# Interface mutations in a nanobody designed against Thermoplasmatales PilT

The starting design is a 123-residue nanobody (VHH) that sits on a largely helical surface of its target, the PilT protein from Thermoplasmatales, using all three complementarity-determining regions (CDRs).

Target sequence: MTEKVVYLDSSAIIKRYVYENGSEIIRAQYHEAYMGNVLLSFNIWNIGEVIGIFDKAHRQKRITKEQLNAVMSRFSDETRRLRKIGMVRIIPLSERIIEDSWDFVIKYHIYAADALQITSALEVRCNEFYTGDERLHTVTLSSGLKSVYLG

Starting nanobody: EVQLVESGGGLVKPGGSLRLSCAASGFTDGLFIMAWFRQAPGKEREFVSAILWDGSTSYARSVKGRFTISRDNAKNSLYLQMNSLRAEDTAVYYCAAMDTLANPADSSYYDYWGQGTLVTVSS

Backbone model:
């Protein structure tokens, strides 16, 4: 069997590290990656977005300063470990990926960062796209990708 | 799947010490929070202590200053050093773990549980 390629946007990645609705689904995907059954993927832009979301969670008092530091460390160390064993692919933002995203901005009236998620997912030819963003989920389905909404 | 096995329980006099161990096996990469819970006969299971993978700790008020939690991430092992033991510390002690940050004192968030090890503190 060929391994399944799963694309995670930033809202999906967060659910690995801070408990929200859908965390069980994302935890299962990470477990499958450690088992060698799933290749996880996200783009380099997602890293900055995840850091910003952790920071926002702290500013909103959802997590303490100590918990913020721990989740940032966990995200960095786990991503490095998964790359080392070949079970995560971090997609660089090539000129083509960026340029292709402009059509999605116009066609679907979405933010450029969201459009980059779609063009990155197309580049890696993912089997499933995971997001907690309902609008992005809808647009991703319209783009011909299999999308899973995490709530 | 993750399996957790506790050891180190036993009989000890008040004021004594014990060290509990918990060995994690299976797919242990990514265990974010490990914790100890305890359950005395006829009582609800209660939180004792938790440790995040980066070494940050929390303790129930009743054990703070007497118990020390630690973990060895390379071995995925959890430890509880229990000093100045009291009769009310008598309980079955459970090792637990979860992969995702949630309230460490809320047992409902822990996905993996050991079978427990009995600690008896008596004269």
């Amino acid at each position: 069997m060929t391994e399944k390629v799963v694309y995670l946007d930033s809202s999906a990645i967060i659910k690995r590290y801070v408990y929200e609705n859908g965390s069980e689904i994302i935890r299962a995907q990470y477990h499958e990656a450690y088992m060698g059954n799933v290749l996880l993927s996200f783009n380099i832009w997602n890293i900055g977005e995840v850091i910003g979301i952790f920071d926002k969670a702290h500013r909103q008092k959802r997590i303490t300063k100590e918990q913020l530091n721990a989740v940032m460390s966990r995200f960095s160390d786990e991503t490095r470990r998964l790359r080392k064993i070949g079970m995560v692919r971090i997609i660089p933002l090539s000129e083509r990926i960026i340029e292709d995203s402009w059509d999605f901005v116009i066609k679907y009236h979405i933010y450029a960062a969201d459009a980059l998620q779609i063009t990155s997912a197309l580049e890696v030819r993912c089997n499933e796209f995971y997001t907690g963003d309902e609008r992005l989920h809808t647009v991703t389905l319209s783009s011909g990708l299999k999308s899973v909404y995490l709530g | 799947e993750v399996q957790l096995v506790e050891s180190g329980g036993g009989l000890v006099k008040p004021g004594g010490s014990l060290r509990l161990s918990c060995a994690a096996s299976g797919f242990t990469d990514g265990l974010f929070i490990m914790a100890w819970f305890r359950q005395a006969p006829g009582k609800e299971r209660e939180f004792v202590s938790a440790i995040l993978w980066d070494g940050s700790t929390s303790y129930a008020r009743s054990v703070k200053g007497r118990f020390t939690i630690s973990r060895d991430n390379a071995k995925n092992s959890l430890y509880l050093q229990m000093n100045s033991l009291r009769a009310e510390d008598t309980a079955v002690y459970y090792c637990a773990a979860m992969d995702t940050l949630a309230n460490p004192a809320d047992s409902s968030y822990y996905d993996y549980w050991g079978q427990g090890t009995l600690v008896t503190v008596s004269s």

Residues are numbered sequentially along each chain, not by an antibody scheme. CDR1 lies against target Tyr34, Ala70, Val71 and Arg74, and CDR2 against target Ala70, Arg74 and Asp77. CDR3 follows the target from Arg16 to Tyr19, reaches its Gln67 and Val71, and forms salt bridges with its Arg16 and Arg27.

All structures and outcomes described here are computed predictions, untested by experiment. Every mutation is in the nanobody, and each mutant is built on and compared with the reference, the best design up to that point.

## CDR1 and CDR2 around target Ala70 and Arg74

The first mutant combines p.Leu31Asp and p.Trp53Arg. Leu31 in CDR1 only grazes target Arg74, whereas Trp53 in CDR2 rests against target Arg74 and Asp77. Predicted affinity falls, and the mutant cannot be placed reliably on the target. Replacing an aromatic ring with a positive charge beside an arginine may be costly, but the two effects are not separated.

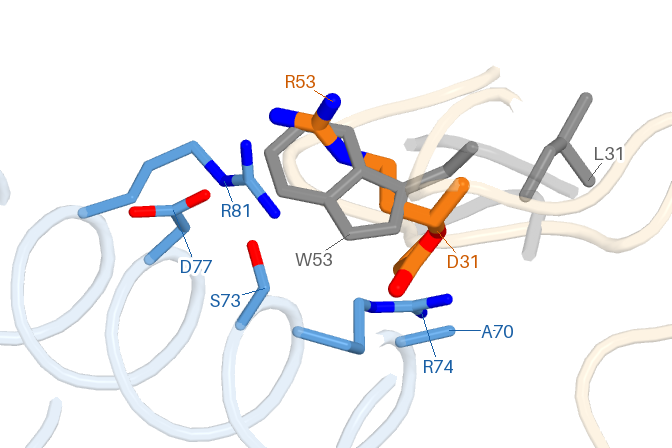
Mutations p.Leu31Asp and p.Trp53Arg, overlaid on the reference pose near target Arg74 and Asp77, with old side chains gray, new ones orange and target residues blue. These views use one predicted model apiece and draw its polar contacts as dashes; the text goes by what most predictions agree on, which may be fewer bonds.

In CDR2, p.Asp54Trp puts a large aromatic group in place of a short acid that touches target Ala70. This mutant is inferior by the score. Its binding geometry is uncertain, although an indole may simply be too bulky this close to the target helix.

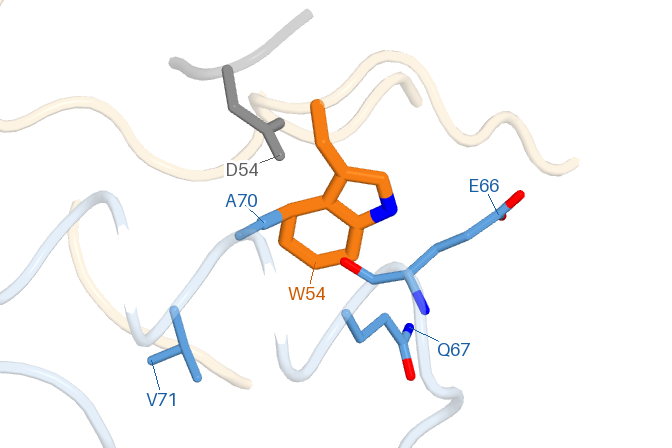
Mutation p.Asp54Trp with target Glu66, Gln67, Ala70 and Val71.

The CDR1 mutation p.Phe32Leu removes a ring that lies against target Ala70, Val71 and Arg74. By the model, the mutant is less likely to bind. No dependable structure emerges. Since leucine is also hydrophobic, the size or flatness of the ring probably matters here.

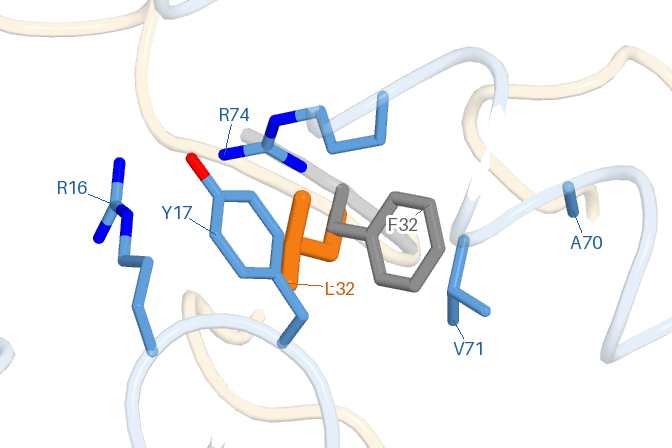
Mutation p.Phe32Leu, overlaid on the reference pose, with target Ala70, Val71 and Arg74.

At the same position, p.Phe32Asp exchanges that ring for a carboxylate. Predicted affinity decreases, and the new contacts cannot be assigned. Any attraction to target Arg74 seems insufficient to repay the loss of nonpolar contact.

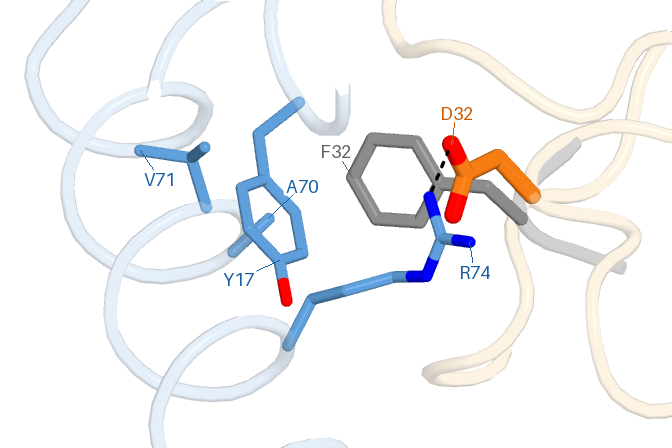
Mutation p.Phe32Asp with target Tyr17, Ala70, Val71 and Arg74.

With p.Leu31Arg, the leucine that skims target Arg74 becomes positively charged. Predicted affinity is lower, with no trustworthy pose. Repulsion from target arginines is possible. The earlier mutant containing Asp31 also fares worse, so the loss of leucine itself may matter, although that mutant carries a second change.

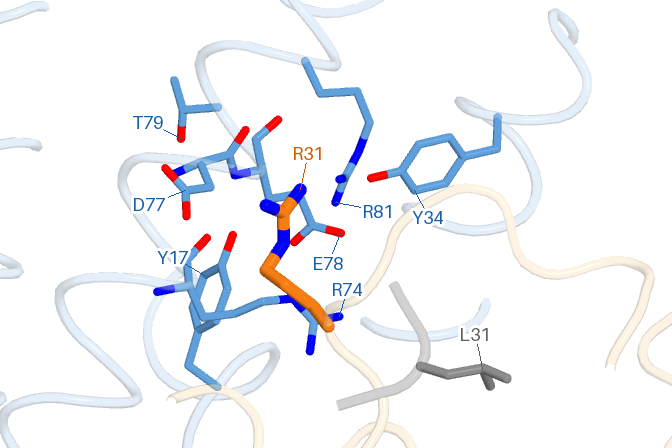
Mutation p.Leu31Arg, overlaid on the reference pose, with target Tyr34, Arg74 and Arg81.

## Contacts with target Tyr19 and Ala70

In CDR3, p.Tyr109Trp enlarges the aromatic side chain that leans on target Tyr19. The score places this mutant below the starting design, which remains the reference. The complex is too uncertain to interpret, but the fused rings may fit this site less well than a single ring.

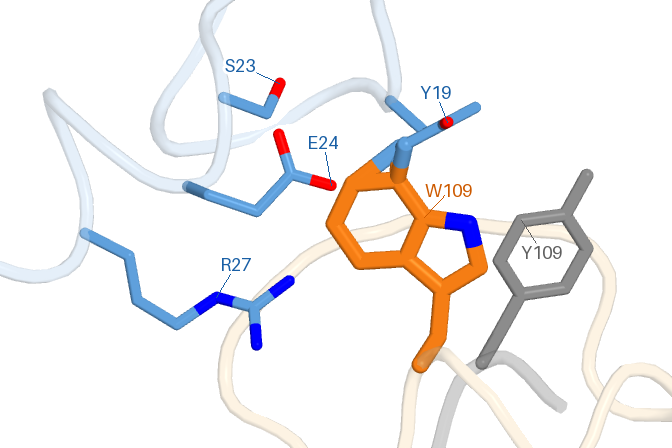
Mutation p.Tyr109Trp with target Tyr19, Ser23, Glu24 and Arg27.

The mutation p.Asp54Asn converts the CDR2 acid touching target Ala70 into an amide of nearly the same shape. Predicted affinity rises, and this mutant becomes the reference. Asn54 keeps the same contact, so packing does not explain the gain. A neutral group may be easier to shield from water, or better tolerated near target Glu66. Together with the tryptophan result, this suggests a preference for a small, uncharged residue.

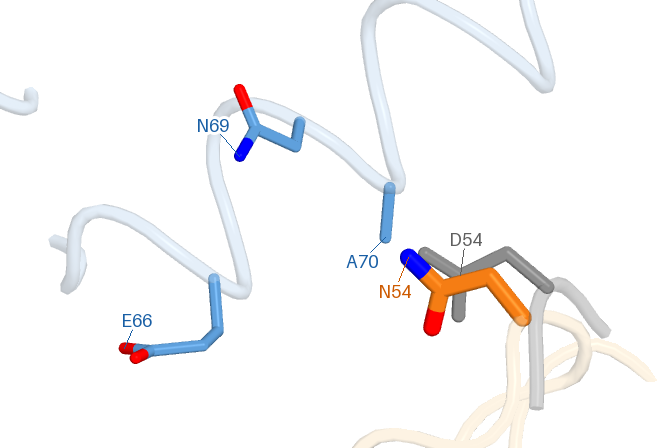
Mutation p.Asp54Asn with target Glu66, Asn69 and Ala70.

## CDR3 along target Arg16 to Tyr19

The mutation p.Leu101Thr alters a residue whose backbone hydrogen-bonds to the backbone of target Tyr17 and Tyr19, and which nestles among target Val18, Ile63, Gln67 and Val71. Predicted affinity falls sharply. The model finds no convincing placement. Threonine, being shorter, polar and branched close to the backbone, probably fills this mostly nonpolar site poorly.

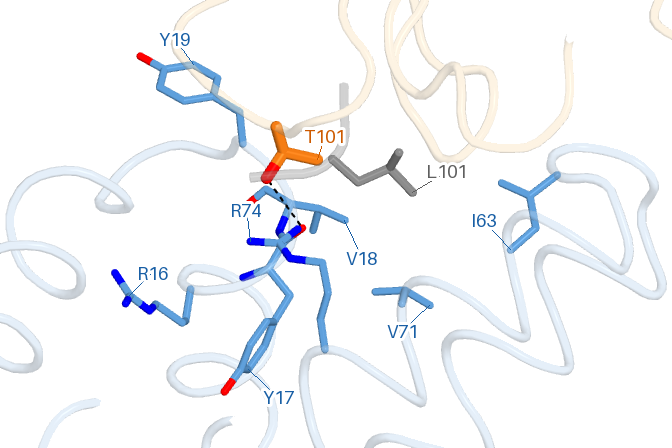
Mutation p.Leu101Thr with target Tyr17, Val18, Tyr19, Ile63 and Val71.

Nearby, p.Asp99Glu lengthens an acidic side chain by one methylene. In the reference, Asp99 forms salt bridges with target Arg16 and Arg27, and its backbone hydrogen-bonds to target Arg74. The mutant is superior by the score, so Glu99 is carried forward with Asn54. Glu99 keeps the salt bridge to target Arg16, lies against target Arg27, and both touches and hydrogen-bonds to target His31. This added reach plausibly outweighs the loss of the second salt bridge and the backbone bond.

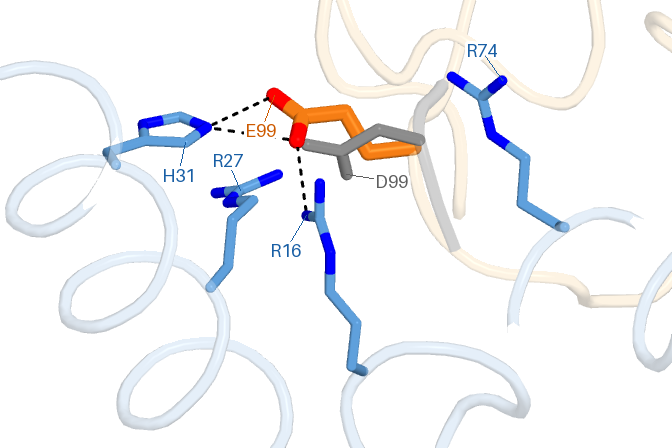
Mutation p.Asp99Glu with target Arg16, Arg27, His31 and Arg74.

The mutation p.Leu101Glu introduces a charge where leucine now contacts target Val18, Gln67 and Val71, with its backbone pairing intact. By the model, this mutant is far less likely to bind. Its pose is unresolved, but burying a carboxylate against valines would be expected to carry a heavy desolvation cost.

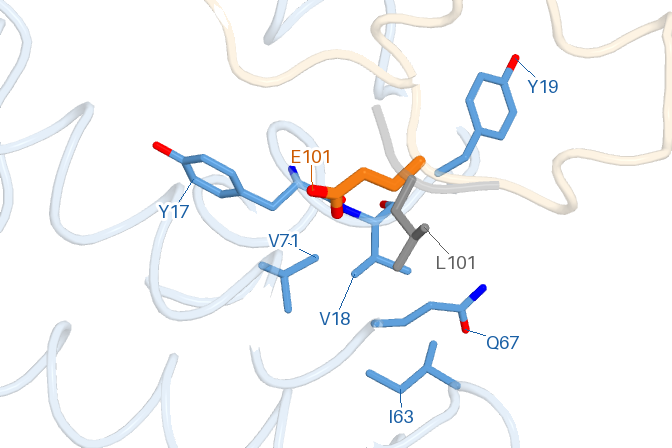
Mutation p.Leu101Glu, overlaid on the reference pose, with target Val18, Gln67 and Val71.

## CDR1 beside target Arg74 and Arg81

A double mutant pairs p.Asp29Ser with p.Phe32Val. In the current reference, Asp29 rests on target Arg81 and Phe32 on target Arg74. Predicted affinity decreases. Ser29 only brushes these two arginines, Val32 still meets target Arg74, and nanobody Leu101 loses contact with target Val18. The result fits the other replacements of Phe32, although a contribution from Ser29 cannot be excluded.

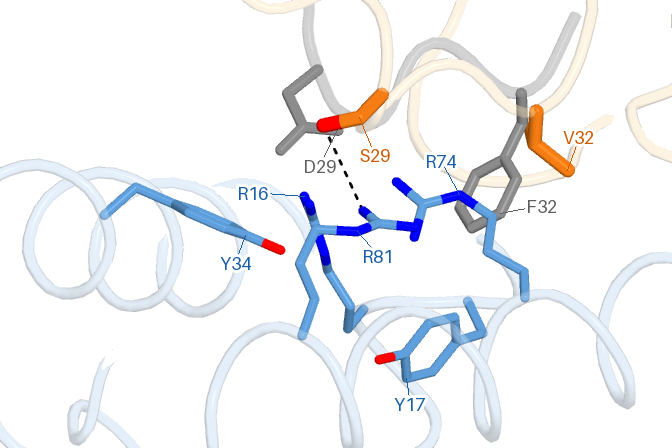
Mutations p.Asp29Ser and p.Phe32Val with target Tyr34, Arg74 and Arg81.

## CDR3 against target Tyr19, Arg27 and Val71

With p.Leu101Met, a flexible thioether side chain replaces the leucine lying against target Val18, Gln67 and Val71. Predicted affinity is essentially unchanged, and the reference keeps leucine. Met101 preserves the backbone hydrogen bonds and the contacts with target Gln67 and Val71, though not Val18. Set beside threonine and glutamate, it suggests that the site needs a nonpolar side chain of roughly leucine's size.

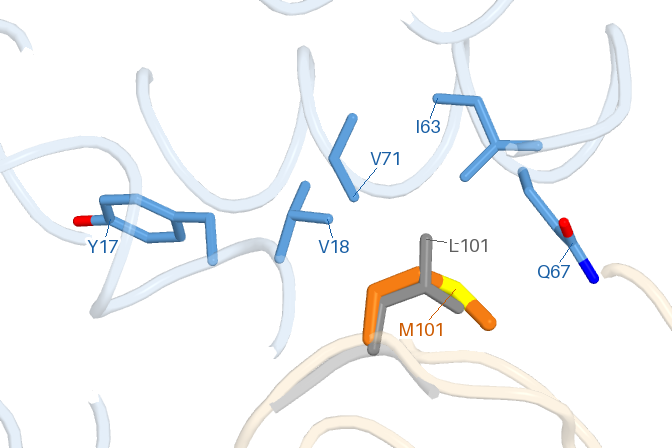
Mutation p.Leu101Met with target Val18, Ile63, Gln67 and Val71.

The mutation p.Tyr109His substitutes a smaller ring for the one resting on target Tyr19. The mutant is about level with the reference by the score and is not retained. His109 makes the same contact, consistent with a site that accepts single rings more readily than tryptophan.

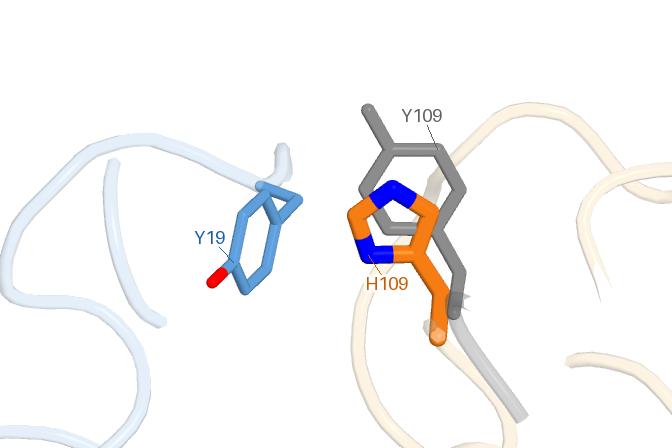
Mutation p.Tyr109His with target Tyr19.

The mutations p.Ala102Leu and p.Asp111Tyr are made together. Ala102 has only marginal contact with target Tyr19, while Asp111 lies against target Arg27 and forms a salt bridge with it. Predicted affinity is much lower, and no reliable complex is obtained. Tyrosine cannot replace the charge pairing, which is a plausible cause, but crowding by Leu102 could also contribute.

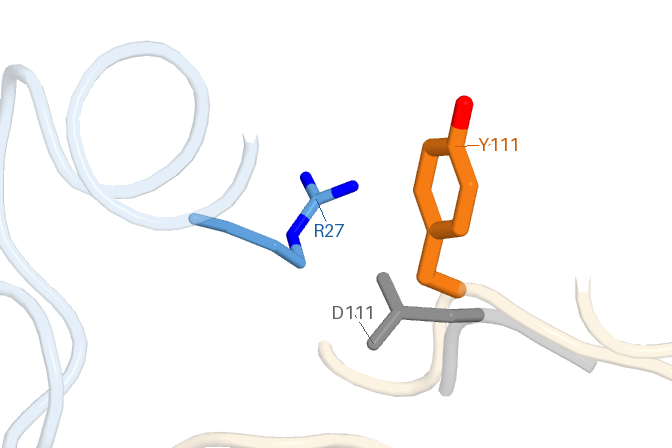
Mutation p.Asp111Tyr with target Arg27.

Another mutant joins the reversion p.Glu99Asp to p.Thr100Tyr. Glu99 engages target Arg16, Arg27 and His31, while Thr100 hydrogen-bonds to the backbone of target Arg16 and lies along target Tyr17, Val18 and Tyr19. The pair is inferior by the score. Asp99 retains only the salt bridge to target Arg16, and Tyr100 touches target Tyr19 and Arg27 without threonine's hydrogen bond. Elsewhere, nanobody Trp53 gains a hydrogen bond to target Asp77, and nanobody Leu101 loses target Val71. The earlier comparison at position 99 suggests that the reversion contributes, leaving the share of Tyr100 unknown.

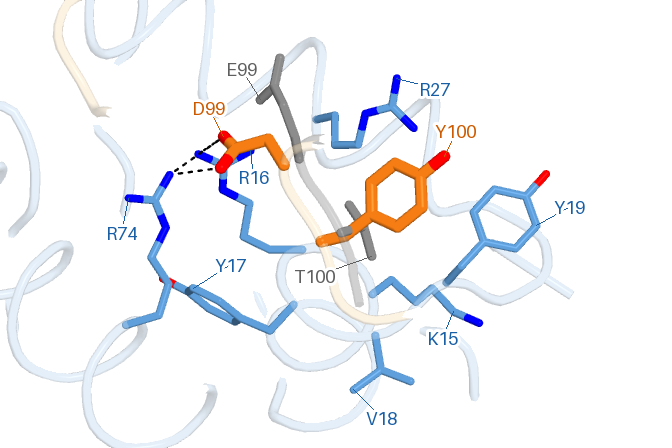
Mutations p.Glu99Asp and p.Thr100Tyr with target Arg16, Tyr17, Val18, Tyr19 and Arg27.

## The surfaces at target Tyr34 and Gln67

In CDR1, p.Gly30Asn adds a side chain to a residue that now lightly touches target Arg16 and Arg74. Predicted affinity stays about the same, and glycine is kept. Asn30 reaches target Tyr34 and hydrogen-bonds through its backbone to target Arg74. These added contacts bring no evident benefit, for reasons the structure does not reveal.

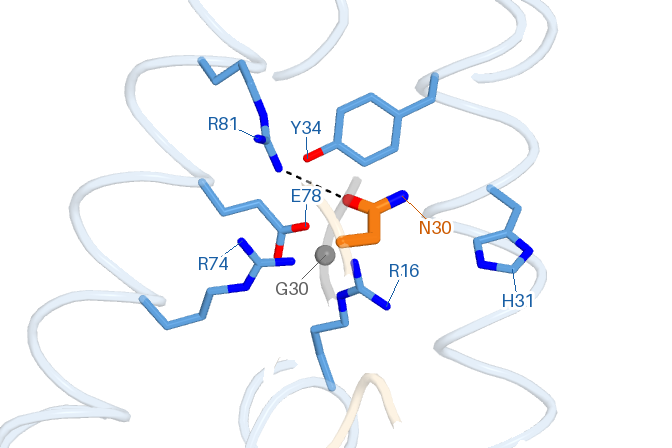
Mutation p.Gly30Asn with target Arg16, Tyr34 and Arg74.

The combination of p.Ser58Glu in CDR2 and p.Pro104Leu in CDR3 changes a serine with no consistent target contact and a proline that just grazes target Gln67. Predicted affinity increases greatly, and both mutations enter the reference. Glu58 hydrogen-bonds to target Gln67, which Leu104 still only skims. Nanobody Trp53 gains contact with target Ala70 and Val71, and nanobody Glu99 packs against target Arg16, while nanobody Phe32 and Leu101 lose target Arg74 and Val18, respectively. The new hydrogen bond may help, and removing proline may let CDR3 settle differently, but neither mutation is examined alone.

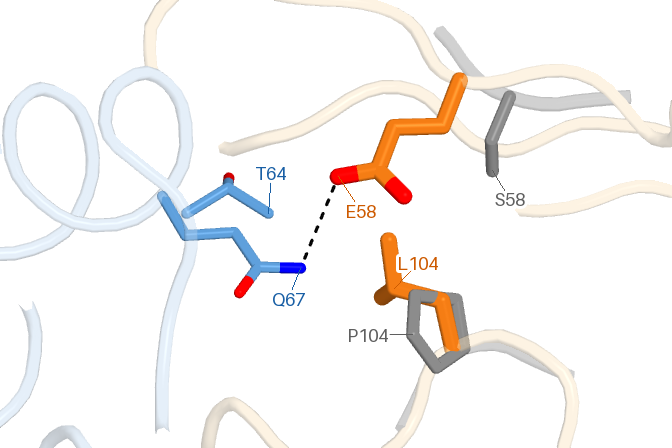
Mutations p.Ser58Glu and p.Pro104Leu with target Thr64 and Gln67.

## The whole interface

The best design overall carries p.Asp54Asn, p.Ser58Glu, p.Asp99Glu and p.Pro104Leu. It is far superior to the starting design by the score, and its interface is predicted with confidence.

Final nanobody: EVQLVESGGGLVKPGGSLRLSCAASGFTDGLFIMAWFRQAPGKEREFVSAILWNGSTEYARSVKGRFTISRDNAKNSLYLQMNSLRAEDTAVYYCAAMETLANLADSSYYDYWGQGTLVTVSS

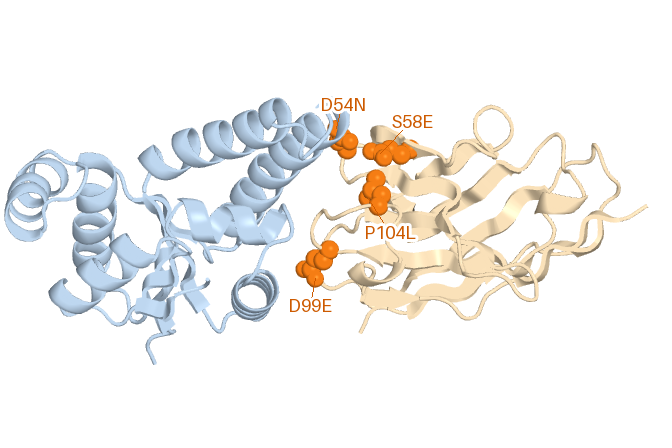
The final complex, with the target pale blue, the nanobody pale orange and side chains that differ from the start as orange spheres.

The predictions favor a CDR3 that pairs its backbone with target Tyr17 and Tyr19 and presents leucine or methionine at position 101 to target Gln67 and Val71. Beside it, nanobody Thr100 bonds to the backbone of target Arg16. Acids at nanobody positions 99 and 111 complement target Arg16 and Arg27, with glutamate preferred at 99, where it also reaches target His31. Tyrosine or histidine at 109 covers target Tyr19.

In CDR2, the favored design lays Trp53 across target Ala70, Val71 and Arg74 and has a small, neutral amide at 54. Its Glu58, bonded to target Gln67, is supported only in combination with nanobody Leu104. In CDR1, the predictions support keeping Leu31 and Phe32, although neither holds a steady target contact in the final model.

The model disfavors threonine or glutamate at nanobody position 101 especially strongly, as it does the mutant that gives up Asp111 while enlarging Ala102. It also argues against tryptophan at 54 or 109, arginine at 31, and smaller side chains in place of the ring at 32.